Interviewer: The target is a NIPSNAP domain-containing protein from Pseudomonadota: MIVEERIYRIRNGCMSRYLKLVQDEGLPLQQPVLGNLLGYFTTEIGALSQVVHWWGYADLEDRRVRRQQLAADPRWQEFIPRLSELIEQAENRILVPTAFSPLQHVLSDRAGRSDLPRE

The starting minibinder is: MKFTPEVREAVAREAERLLRANSDGRKTLSEVKDAVLAKFPGFDASDRAQARSVIGLAIAEHKQF

Designer: Every structure and binding effect here is computed, not measured.

Interviewer: Is the candidate with binder Ser30 to Asn predicted to be the better binder?

Designer: No, it is predicted comparable. In helix 2, Ser30 hydrogen bonds to target Glu88 through both backbone and side chain. Asn keeps a side-chain bond and trades the backbone one for packing, apparently an even exchange. The starting design remains the incumbent, our best so far.

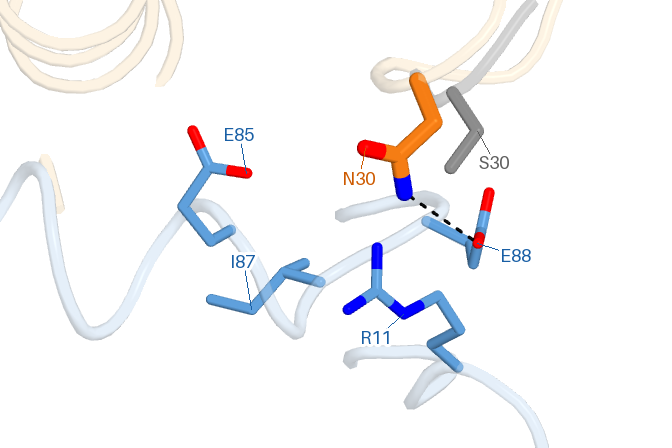
Binder Ser30 to Asn, old side chain gray and new orange, with target Arg11, Glu85, Ile87 and Glu88 in blue. The close-ups each come from a single predicted structure, whose polar contacts are dashed; some don't hold up in repeat predictions, and the text doesn't count them.

Interviewer: Does Ser30 to Glu enhance predicted affinity over the incumbent?

Designer: No, it diminishes it. The candidate has no reliable modelled placement, but a negative charge beside target Glu88 would plausibly be repelled.

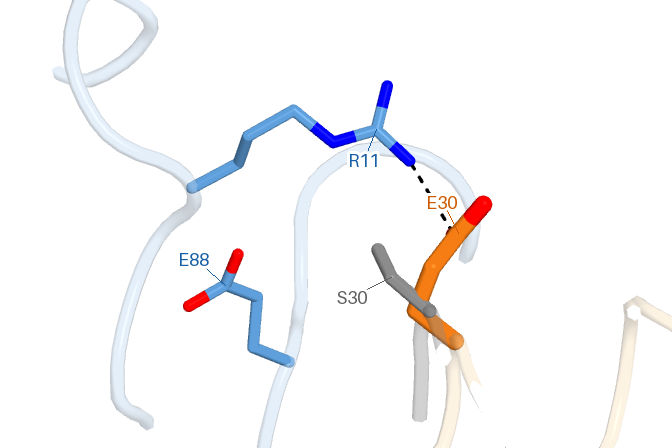
Ser30 to Glu, with target Arg11 and Glu88.

Interviewer: Is binding expected to be better with Gly56 to Asn?

Designer: Yes, far better. Gly56, in helix 3, only grazes target Pro81 and Ser84. Asn rests against both and Glu85, hydrogen bonding to Ser84 through its backbone and Glu85 through its side chain. Binder Arg52 also gains packing against Glu85. Filling this space with a polar group seems to outweigh contacts lost at binder Thr28 and Lys63. This becomes the incumbent.

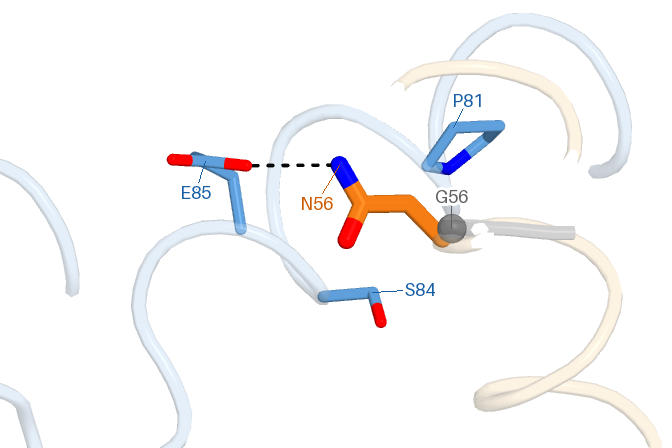
Gly56 to Asn, with target Pro81, Ser84 and Glu85.

Interviewer: How would Asn56 to Met with Ile59 to Glu change the interaction?

Designer: It is predicted to weaken greatly, with no dependable pose. Met lacks Asn's hydrogen-bonding amide, and Glu adds a charge to helix 3 where Ile59 just brushed target Ser84. Either could be responsible.

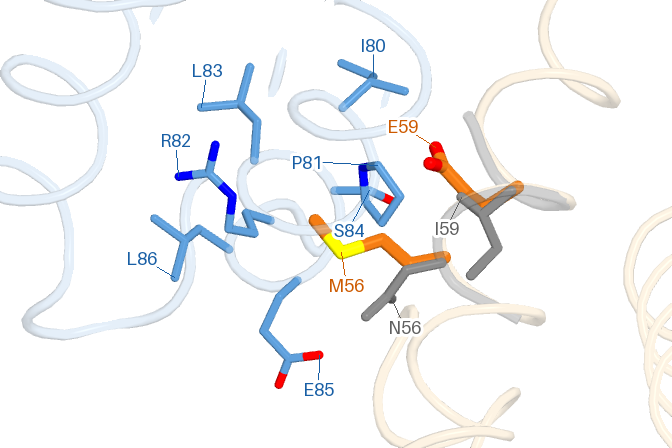
Asn56 to Met and Ile59 to Glu, laid onto the earlier design's pose, with target Ile80 through Leu86.

Interviewer: Is the Leu57 to Phe candidate predicted to be the better binder?

Designer: No, comparable. Leu57, in helix 3, lies against target Pro81. The larger ring also reaches Gln77 and Ile80, but the wider contact brings no clear benefit, so Leu stays.

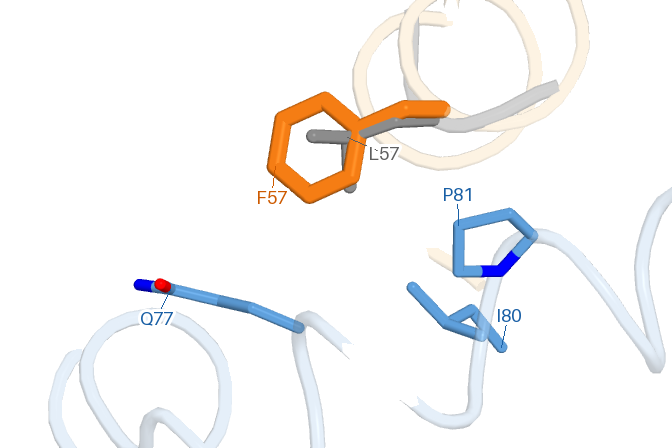
Leu57 to Phe, with target Gln77, Ile80 and Pro81.

Interviewer: Does Lys27 to Val with Glu61 to Gln enhance computed affinity?

Designer: Yes, it does, and both substitutions carry forward. Neither loop position 27 nor helix 3 position 61 holds a stable target contact, before or after. Binder Phe65 gains a backbone hydrogen bond to target Trp76, but the contacts don't explain how the pair helps, or which one matters.

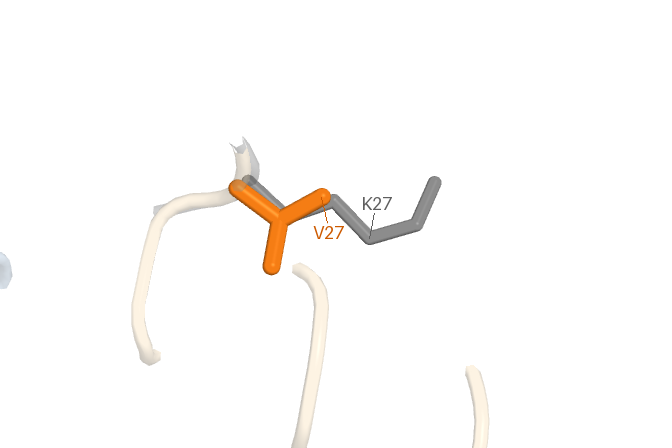
Lys27 to Val, with no target residue close enough to draw.

Interviewer: Is predicted binding better with Ser30 to Ala and Lys33 to Leu?

Designer: No, far worse. Lys33, in helix 2, forms a salt bridge with target Glu85 and hydrogen bonds to the backbone of Ser84 and Glu85. Leu can do neither, and Ala loses Ser30's bonds to target Glu88. Binder Asn56 also loses its bond to Glu85. Dismantling this polar network is the likely cause, though the two effects aren't separated.

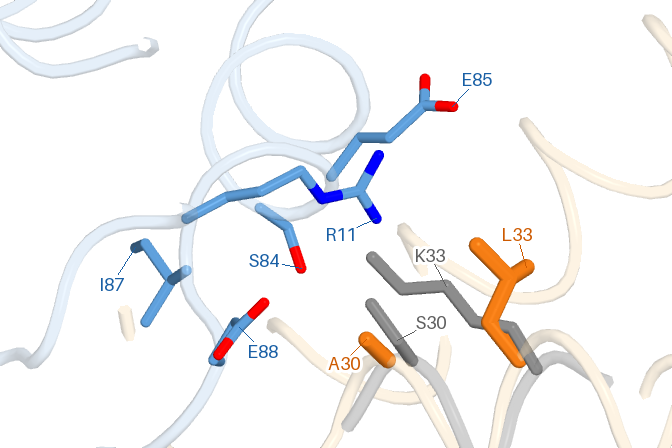
Ser30 to Ala and Lys33 to Leu, with target Arg11, Ser84, Glu85 and Glu88.

Interviewer: How would Ala60 to Glu change the modelled interaction?

Designer: It would weaken it sharply. Ala60, in helix 3, sits against target Ile80. No trustworthy pose emerges, so I can only infer that a long, charged side chain fits poorly against that hydrophobic surface.

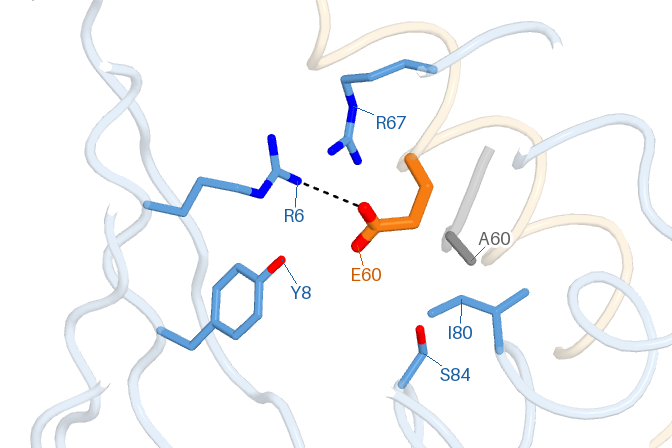
Ala60 to Glu, with target Tyr8, Arg67, Ile80 and Ser84.

Interviewer: Is the candidate with Leu29 to Phe and Lys33 to Tyr predicted to be better?

Designer: No, far worse. In helix 2, Phe keeps Leu29's packing against target Ile87 and Glu88 and its backbone bond with Glu88, and adds Gln89. Tyr loses Lys33's salt bridge and hydrogen bonds. That points toward position 33, but this pair alone cannot establish it.

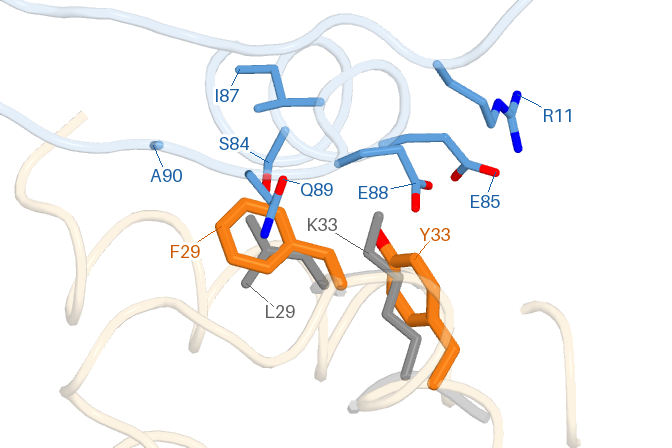
Leu29 to Phe and Lys33 to Tyr, with target Glu85, Ile87, Glu88 and Gln89.

Interviewer: Does the Leu57 to Ala candidate show enhanced affinity?

Designer: No, predicted affinity is diminished. Ala scarcely reaches target Pro81, and binder Phe65 loses its bond to target Trp76. Since Leu and Phe fare alike, position 57 probably needs enough bulk to cover the proline ring.

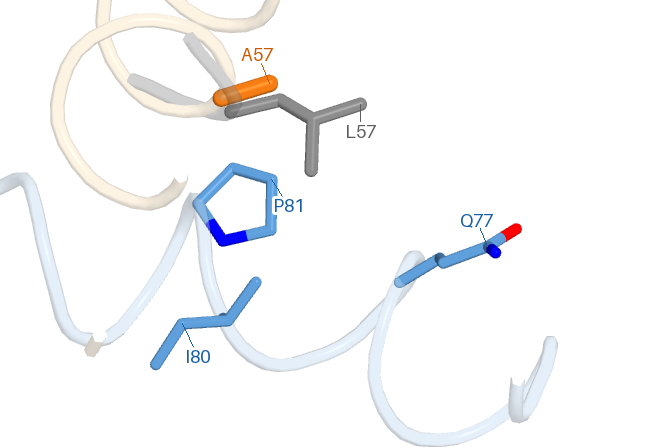
Leu57 to Ala, with target Gln77, Ile80 and Pro81.

Interviewer: Is binding expected to be better with Phe65 to Ile?

Designer: No, about the same. Phe65, the binder's terminal residue, nestles among target Tyr8, Ile80, Ser84, Ile87 and Ala90, its backbone bonding to Arg67 and Trp76. Ile keeps all but Ser84 and Trp76, suggesting that this largely hydrophobic pocket doesn't require an aromatic ring. Phe stays.

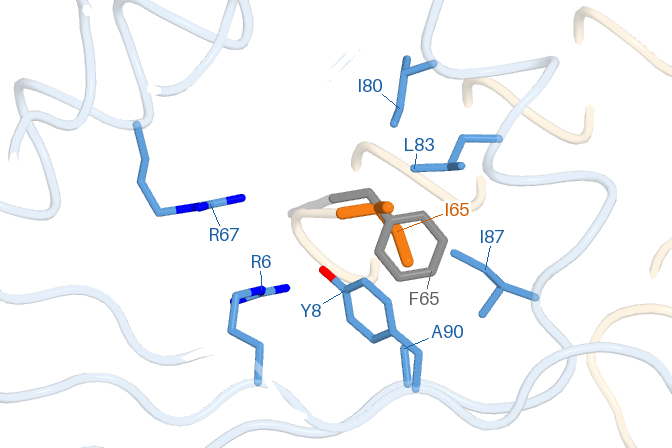
Phe65 to Ile, with target Tyr8, Arg67, Ile80, Ile87 and Ala90.

Interviewer: How would Phe65 to Met change the predicted interaction?

Designer: It likely wouldn't change it. Met retains target Ile80, Ser84, Ile87 and the Arg67 bond, giving up Tyr8, Ala90 and Trp76. Its flexible hydrophobic chain seems adequate, perhaps helped by new contacts at binder Leu29 and Lys63. The incumbent stands.

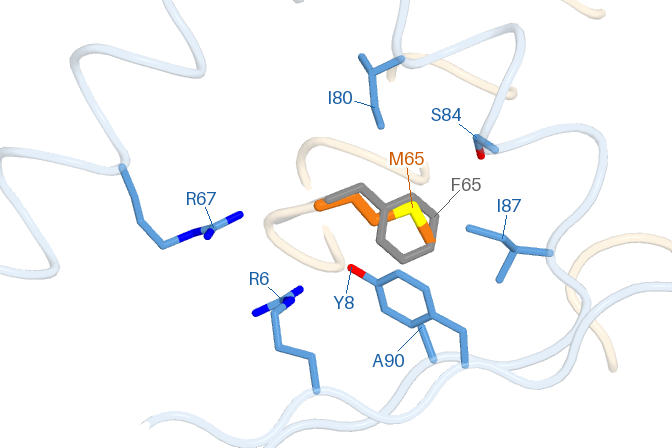
Phe65 to Met, with target Arg67, Ile80, Ser84 and Ile87.

Interviewer: Is the Asn56 to Gly candidate predicted to be the better binder?

Designer: No, far worse. Position 56 loses its packing and its hydrogen bonds to target Ser84 and Glu85. Binder Lys33 and Arg52 also lose some contact with Glu85, and binder Leu57 shifts from target Pro81 to Gln77. Asn appears to steady its neighbours as well as making its own contacts.

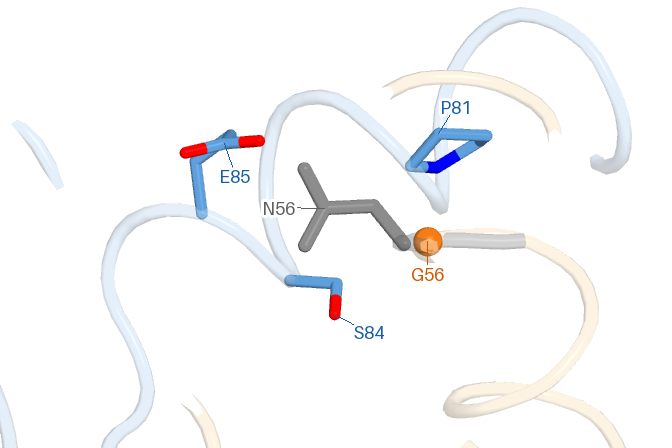
Asn56 to Gly, with target Pro81, Ser84 and Glu85.

Interviewer: Does Lys33 to Tyr alone enhance computed affinity?

Designer: No, it greatly diminishes it. Tyr only skims target Glu85, losing the salt bridge and the bonds to the target backbone, and binder Arg52 loses its own bridge to Glu85. Tyr33 is thus enough for a large predicted loss without Phe29, probably because this acidic patch favors a positive charge.

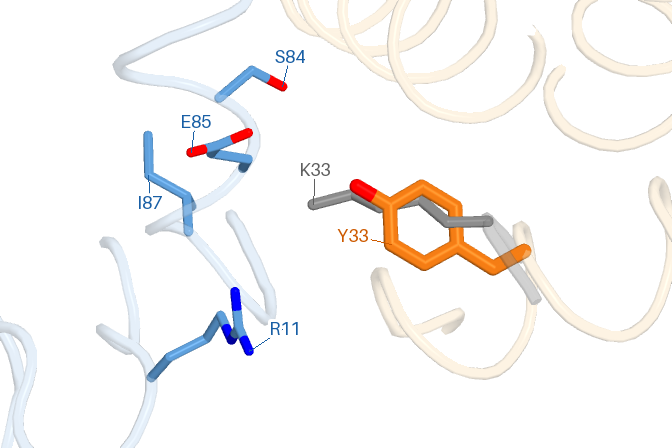
Lys33 to Tyr, with target Arg11, Ser84, Glu85 and Ile87.

Interviewer: Is modelled binding better with Phe65 to Val?

Designer: No, far worse. Val still meets target Tyr8, Ile80 and Ile87, and adds a backbone bond to Tyr8, but loses Ser84, Ala90 and Trp76. Given that Ile and Met are tolerated, Val is probably too small to fill the pocket.

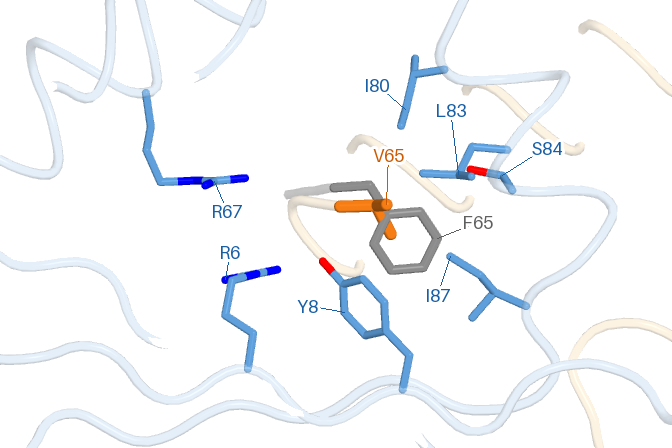
Phe65 to Val, with target Tyr8, Ile80, Ser84 and Ile87.

Interviewer: How would Gln64 to Tyr change the interaction?

Designer: It is predicted to weaken severely. In the terminal loop, Gln64 hydrogen bonds to target Arg63 through its side chain, and to Arg6 and Arg67 through its backbone. A bulky ring may disrupt that arrangement, though the candidate's placement is too uncertain to tell.

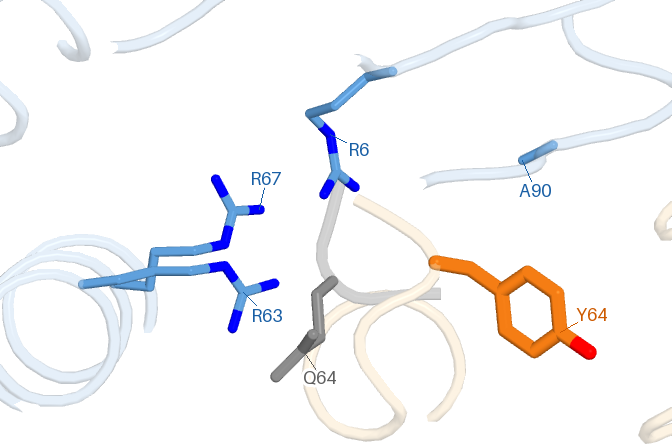
Gln64 to Tyr, with target Arg6, Arg63, Arg67 and Ala90.

Interviewer: Is the Lys33 to Arg candidate predicted to be the better binder?

Designer: Yes, predicted better, and it becomes the incumbent. The salt bridge moves from target Glu85 to Glu88, while Arg lies along Glu85 and hydrogen bonds to the backbone of Ser84 and Ile87. Lys's close approach to the like-charged target Arg11 also disappears. Arg's broad guanidinium group seems to place the positive charge more favorably.

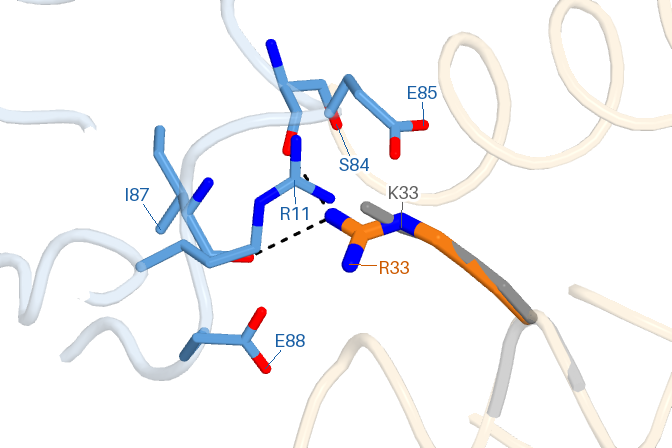
Lys33 to Arg, with target Arg11, Ser84, Glu85, Ile87 and Glu88.

Interviewer: Does Phe65 to Thr enhance predicted affinity over this incumbent?

Designer: No, it falls steeply. Thr keeps target Tyr8, Ile80 and the Arg67 bond but loses Ser84, Ile87, Ala90 and Trp76. Small like Val and more polar, it presumably leaves the pocket underfilled.

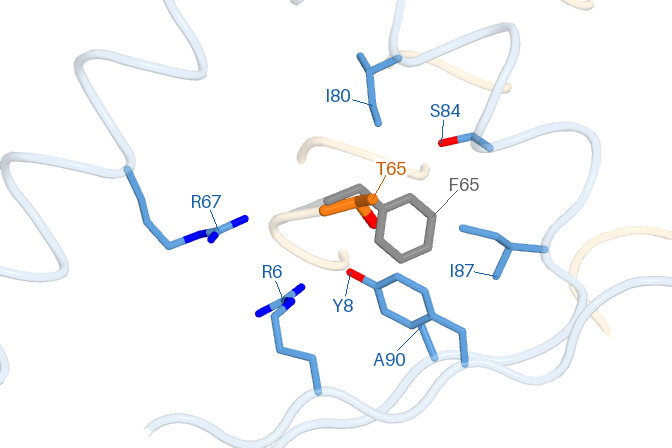
Phe65 to Thr, with target Tyr8, Arg67, Ile80, Ile87 and Ala90.

Interviewer: Is binding expected to be better with Leu29 to Asp and Arg52 to Phe?

Designer: No, worse. Asp keeps the backbone bond with target Glu88 but loses Ile87 and puts one acid near another. In helix 3, Phe still touches target Glu85 but cannot replace Arg52's salt bridge, and binder Asn56 loses its bond to Glu85. Either substitution could account for the drop.

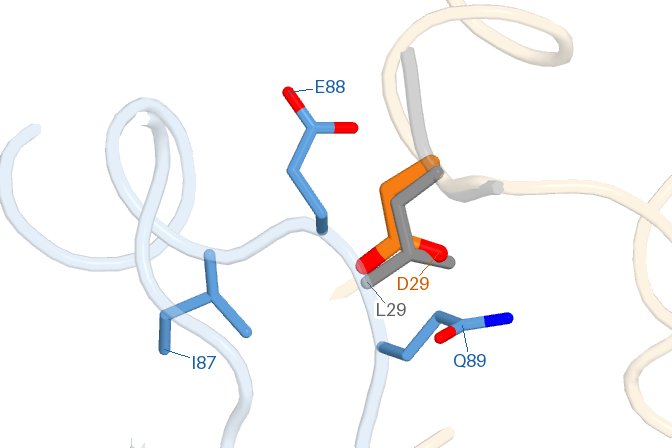
Leu29 to Asp, with target Ile87, Glu88 and Gln89.

Interviewer: Which design is best overall?

Designer: The one carrying Lys27 to Val, Lys33 to Arg, Gly56 to Asn and Glu61 to Gln. It is predicted to bind far better than the start, with a confidently modelled interface. Its sequence is: MKFTPEVREAVAREAERLLRANSDGRVTLSEVRDAVLAKFPGFDASDRAQARSVINLAIAQHKQF

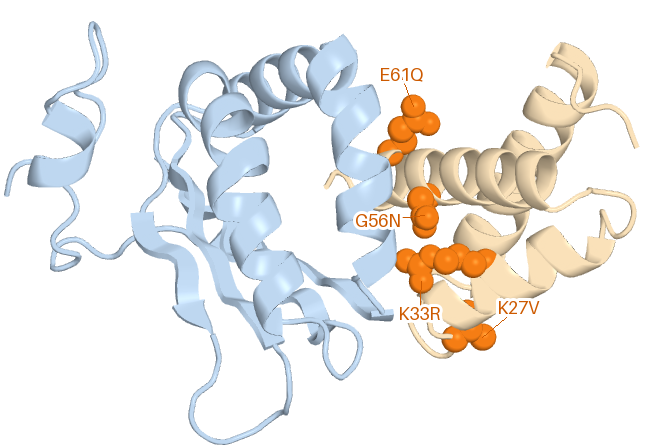
The whole final complex, target pale blue and binder pale orange, with side chains that differ from the start as orange spheres.

Interviewer: What does this target want from a binder?

Designer: The predictions favor a polar network around target Ser84, Glu85 and Glu88: Asn at binder position 56, a positive charge at 33, preferably Arg, and a neutral hydrogen bonder such as Ser or Asn at 30. Binder Leu29 and Arg52 look worth keeping, though neither is changed alone.

They also favor hydrophobic cover: Leu or Phe at 57 over target Pro81, Ala at 60 against target Ile80, and Phe, Ile or Met in the pocket at 65, with binder Gln64 bonding to the nearby target arginines.

They disfavor Glu at 30 or 60, Tyr at 33 or 64, and side chains that seem too small for their sites: Gly at 56, Ala at 57, and Val or Thr at 65.